# Designing a minibinder for a phage gp6-like head-tail connector protein

Target sequence: MIDLSTVKQHCNIEIDFTDDDNLLNIYMKMAAQYVSNVTRRNLYYSTEDEDYKNDPQSLLVDELIIGAMLQLIGHWYENREAINIGNAASEIPITTNMLLQPYIIYGV

Starting binder: SMDFDADNLTPEQRKELRAIIEANMEDLAARAKENEGKMTEKERENYKENAEFYSELMEKLKQ

Backbone model:
Amino acid sequence: MIDLSTVKQHCNIEIDFTDDDNLLNIYMKMAAQYVSNVTRRNLYYSTEDEDYKNDPQSLLVDELIIGAMLQLIGHWYENREAINIGNAASEIPITTNMLLQPYIIYGV
Amino acid sequence: SMDFDADNLTPEQRKELRAIIEANMEDLAARAKENEGKMTEKERENYKENAEFYSELMEKLKQ
């Protein structure tokens, strides 16, 4: 899982400001699910995971995937008030989808 | 199974999170409908897992 301090740094949140920590942890899980859905792959955080080694549709969460996940989390955090009141700010940033394109497995 | 701490969210955080989850669920449903009848079994399983994730999360937010 992405380190919470990295998420807070990305969102410009002071390390000692913990009021949103639980919210951010949930966003981290949601970002992983979004990436898994878009790429059609199962996410793994370590090359030492035996399930990773045996999964032909695996995706290692590397720096590029972390970057895409951070963009998702930052988008949701920065726009949480606008999304909460029904504004159109709920759309995923184009740059996030561009980062994920090389990893997508299309059905055959 | 989800491992997250929904119990320590403020009412405002719960409302904010619920709105984002609903938006993501709508996007997921739209993609599934667009691909209706054209999905492989693996793709259907992936959509089901994502739907179950969001459903479980919403249930925990009601507690």

All structures and binding outcomes here were predicted computationally, and none was measured in an experiment.

## Round 1: L17->W

With L17->W, the modelled interface deteriorated sharply. The leucine, in the binder's first helix, had nestled among target L23, I26, Y27 and M30, whereas the tryptophan variant could not be placed reliably. Its large ring was probably a poor fit for this hydrophobic patch. The starting design remained the incumbent.

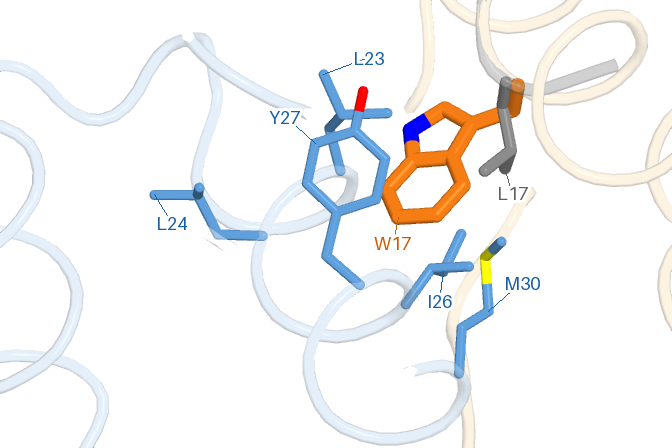
L17->W, overlaid on the earlier pose near target L23, I26, Y27 and M30, with the old side chain gray, the new one orange and target residues blue. The close-ups each come from a single predicted structure, whose polar contacts are dashed; the description keeps to bonds found in a majority of the models.

## Round 2: L17->M

L17->M also caused a large deterioration in the modelled interface and was discarded. Again, no dependable pose emerged. Methionine is hydrophobic and close to leucine in size, but unbranched and more flexible. Together, the two changes suggested that the patch required leucine's shape as well as its nonpolar character.

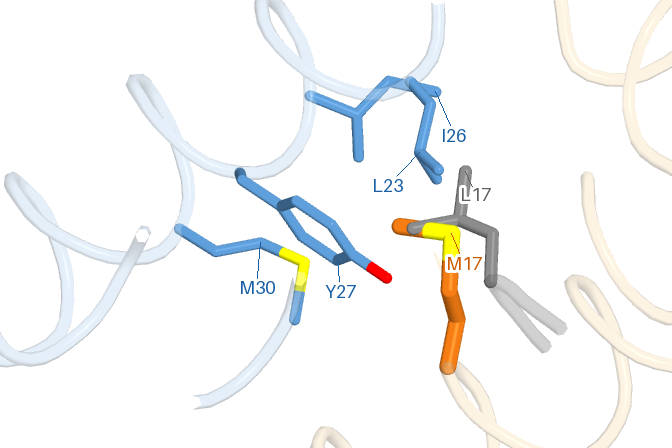
L17->M beside target L23, I26, Y27 and M30.

## Round 3: E12->K

The modelled interface improved greatly with E12->K, and this variant became the incumbent. In the first helix, the glutamate's hydrogen bond to target N84 gave way to a salt bridge between the lysine and target E81. A positive charge plausibly suited that acidic neighbour better. Binder I20 also reached target R80, and binder T40 met target V108.

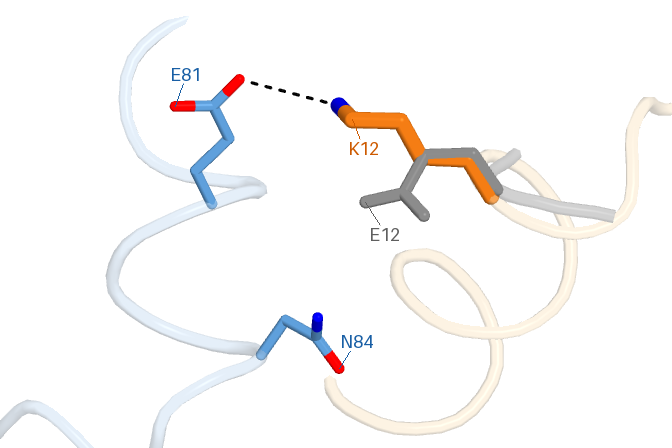
E12->K beside target E81 and N84.

## Round 4: A23->I

A23->I left the modelled interface about the same and was not kept. The first-helix alanine had only grazed target S90, while isoleucine rested against it. A small polar serine probably offered little hydrophobic reward. Other contacts came and went, including the loss of binder N46's hydrogen bond to target N37.

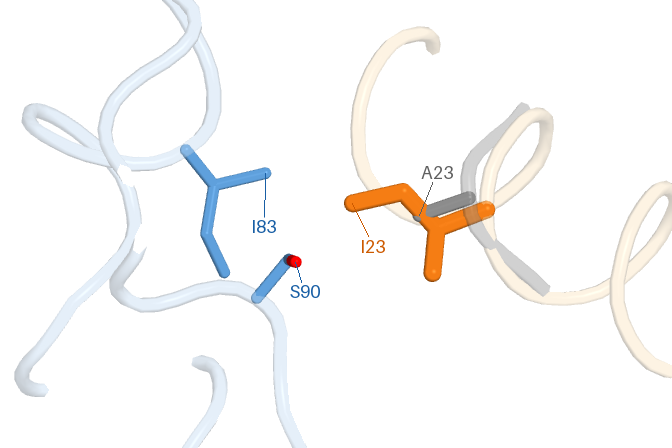
A23->I near target I83 and S90.

## Round 5: M2->W

M2->W made no appreciable difference to the modelled interface, so the incumbent stood. In the binder's opening loop, tryptophan lay against target K29, which methionine had merely brushed. Binder D5 gained a salt bridge to K29, but binder L57 parted from target I26. These shifts may have offset each other.

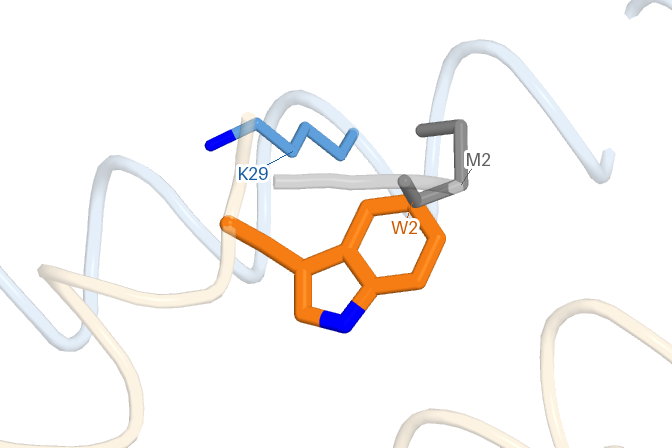
M2->W near target K29, with the old binder overlaid on the new pose.

## Round 6: D5->S

After D5->S, the modelled interface held level, and the change was dropped. The loop aspartate had touched target N22 and hydrogen-bonded to target N25. Serine kept neither interaction, although binder F4 gained contact with target I26. Polar contacts at this edge appeared dispensable, perhaps because water could replace them.

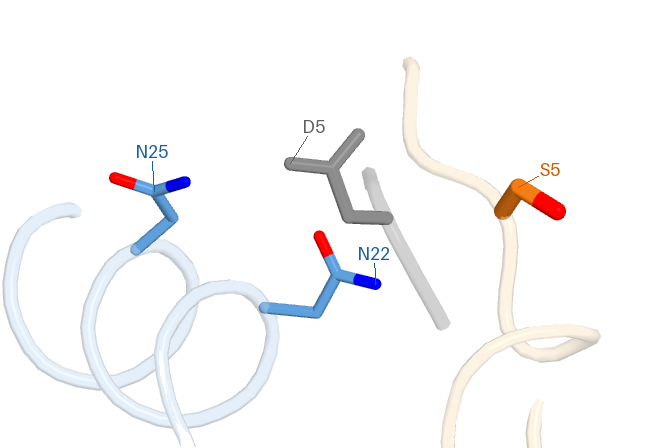
D5->S near target N22 and N25.

## Round 7: Y54->P

Y54->P was rejected because the modelled interface deteriorated severely. The tyrosine, in the second helix, had only skimmed target M30, and proline made no lasting contact. Removing the ring may have disturbed the binder's own packing, and proline also tends to disrupt helices. Binder R31 and N46 both lost hydrogen bonds to target N37, while new ones formed to target Y34.

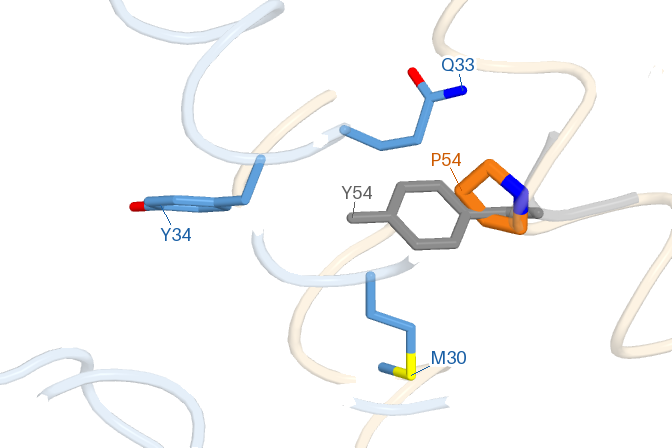
Y54->P near target M30, Q33 and Y34.

## Round 8: Y47->S

Y47->S had little effect on the modelled interface and was set aside. The second-helix tyrosine had leaned on target N37, a contact the shorter serine did not maintain. Binder R31 moved its hydrogen bond from N37 to target Y34, and binder N46 bonded to the backbone of target R41. This polar region seemed to allow alternative pairings.

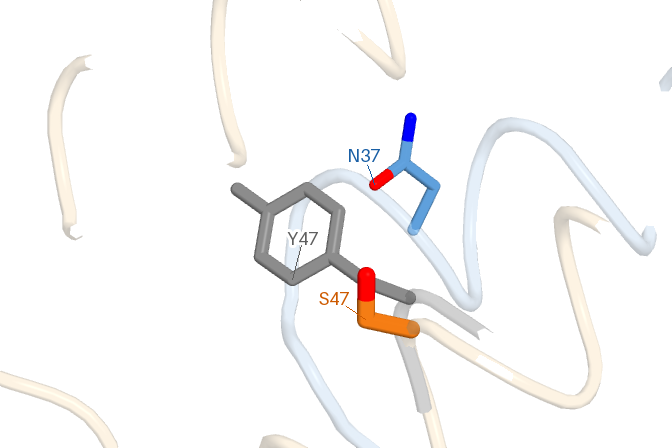
Y47->S near target N37.

## Round 9: N24->Q

The modelled interface was essentially unchanged by N24->Q, and the incumbent stayed. Asparagine in the first helix had been just within reach of target M30 and W76. The longer glutamine settled against W76, but its polar amide probably gained little from that aromatic surface.

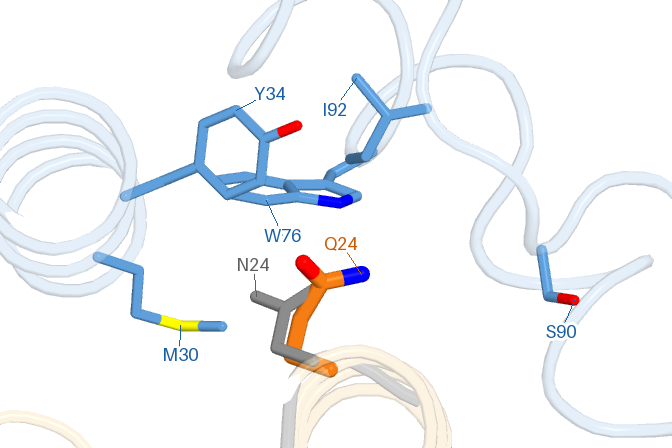
N24->Q near target M30, Y34 and W76.

## Round 10: E43->H

E43->H neither improved nor harmed the modelled interface noticeably, and it was not adopted. The second-helix glutamate had both lain along target R40 and formed a salt bridge with it. Histidine preserved only the packing, suggesting that this charge pair was not essential.

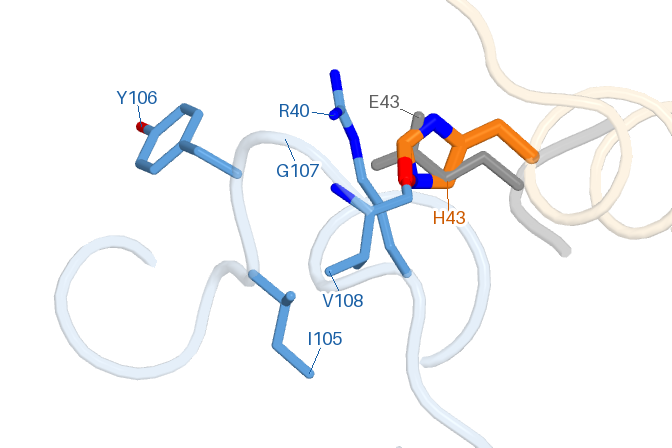
E43->H near target R40 and I105 to V108.

## Round 11: T40->S

With T40->S, the modelled interface stayed much as it was, as did the incumbent. Threonine, in the loop between the binder's helices, had touched target G107 and V108. Serine, lacking the methyl group, lost both contacts. The target's C-terminal end therefore seemed a minor contributor.

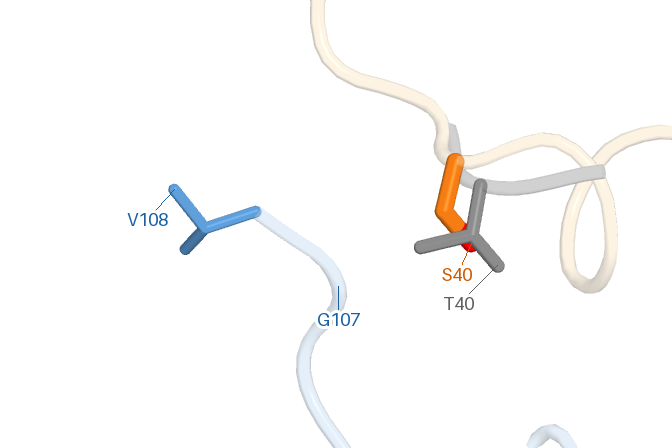
T40->S near target G107 and V108.

## Round 12: E16->R

A steep deterioration of the modelled interface followed E16->R, which was discarded. The first-helix glutamate had contacted target R80 and N84 and formed a salt bridge with R80, despite the like charge of nearby target E81. Arginine instead paired with target E91 and hydrogen-bonded to the backbone of target N79, while still touching R80.

Placing a positive charge beside R80 probably cost more than those new bonds returned. Binder Q13, K15 and A19 also lost contacts, suggesting that the disturbance spread along the helix.

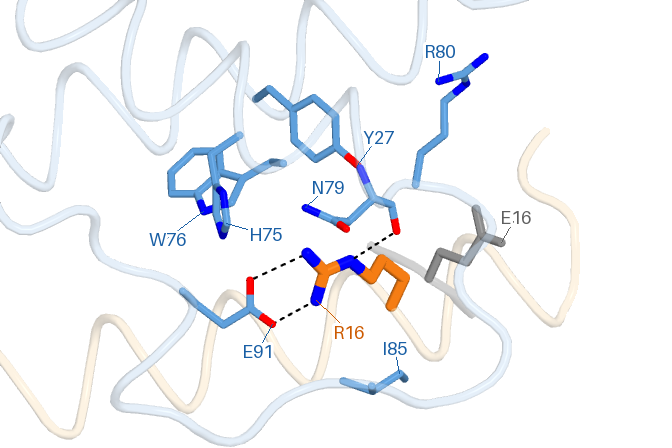
E16->R near target N79, R80 and E91.

## Round 13: I21->V

I21->V improved the modelled interface and was carried into the new incumbent alongside E12->K. Both side chains sat against target M30 from the first helix, and the only added interaction was a hydrogen bond from binder N50 to the backbone of target Q33. The smaller valine may have let the helices seat better, though the contacts did not establish this.

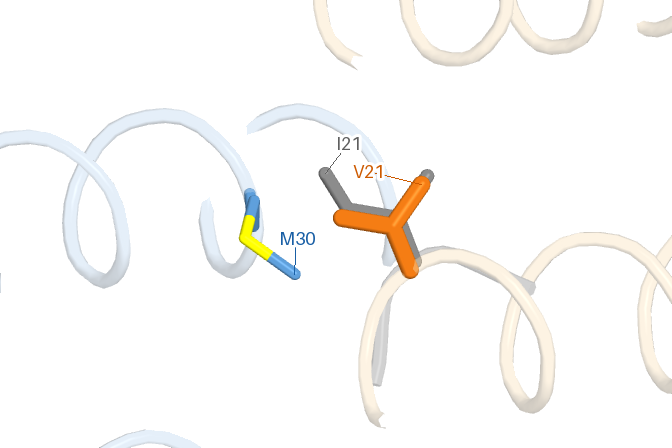
I21->V beside target M30.

## Round 14: E34->A

E34->A produced no real shift in the modelled interface and was not retained. Neither side chain made a persistent contact with the target from this first-helix position. Alanine is well suited to helices, so the binder probably accommodated it easily.

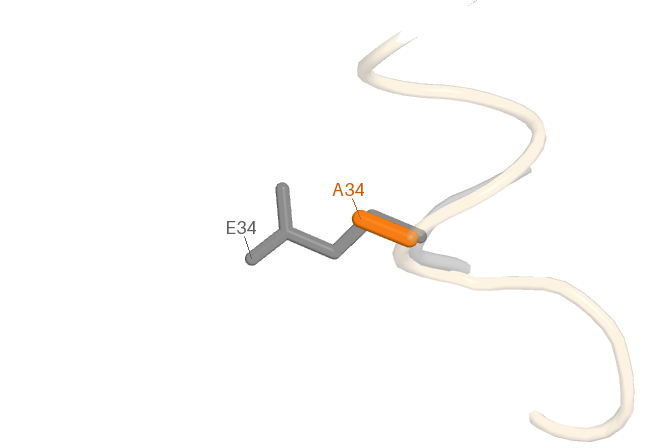
E34->A, with no target residue close enough to be drawn.

## Round 15: Y54->Q

Under Y54->Q the modelled interface deteriorated, though less than with proline, and the tyrosine stayed. Glutamine replaced the faint contact with target M30 with a hydrogen bond to target Q33. Despite gains elsewhere, binder L17 lost M30, and binder D3 lost its backbone hydrogen bond to target K29. Since glutamine is comfortable in helices, the two changes at this position pointed to a supporting role for the aromatic ring itself.

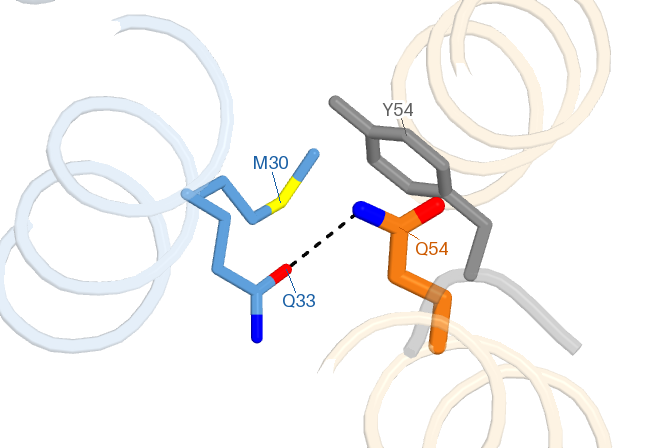
Y54->Q near target M30 and Q33.

## Round 16: N46->T

The modelled interface came out about even with N46->T, leaving the incumbent in place. In the second helix, asparagine had hydrogen-bonded to target N37, whereas threonine bonded to target N42 and touched target R40. Binder D27 gained a hydrogen bond to N37 as binder R31 lost one, and binder N50 lost its bond to target Q33. The polar network apparently rearranged without net benefit.

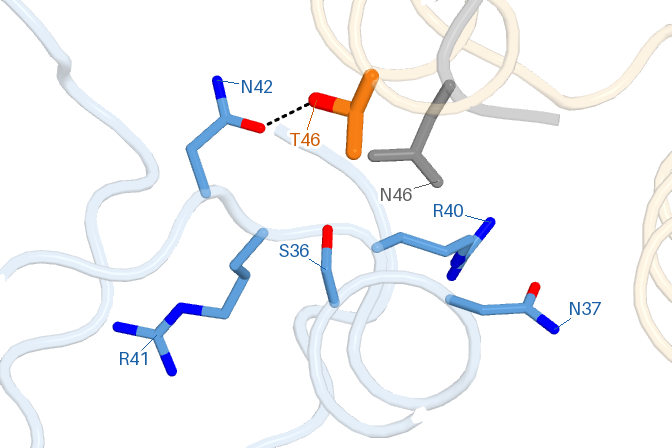
N46->T near target N37, R40 and N42.

## What this target wants from a binder

The best design carried E12->K and I21->V. Its modelled interface was far better than the starting one and was predicted with confidence.

Final binder: SMDFDADNLTPKQRKELRAIVEANMEDLAARAKENEGKMTEKERENYKENAEFYSELMEKLKQ

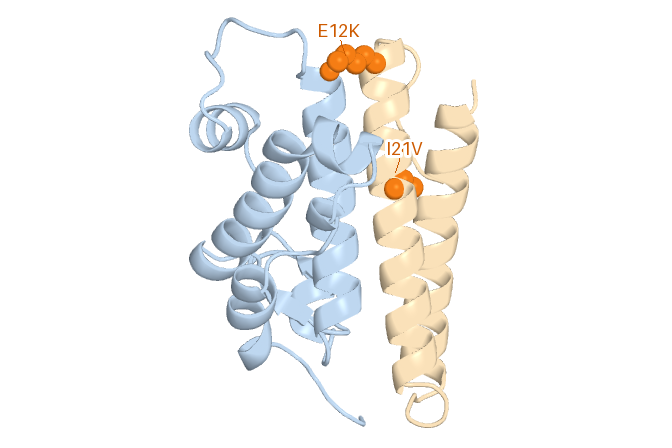
The final complex, with the target pale blue, the binder pale orange and the side chains that differ from the start as orange spheres.

The predictions favored closely fitted hydrophobic side chains against target L23, I26, Y27 and M30, particularly leucine at binder position 17 and valine over isoleucine at 21. Binder L9, F53 and L57 also covered this surface, and binder I20 reached target W76 and I83, although those positions were never varied.

Near target R80 and E81, the predictions favored glutamate at binder position 16 and lysine at 12. The lysine's salt bridge was not among the final model's steady contacts, so its benefit may have come from broader charge complementarity. Tyrosine was preferred at binder position 54 despite its slight contact. Polar binder residues around target N37 and R40 tolerated substitution, but gained nothing from it.

The predictions argued against tryptophan or methionine at binder position 17, arginine at 16, and proline or glutamine at 54. They gave no reward for simply adding bulk at the edges of the interface.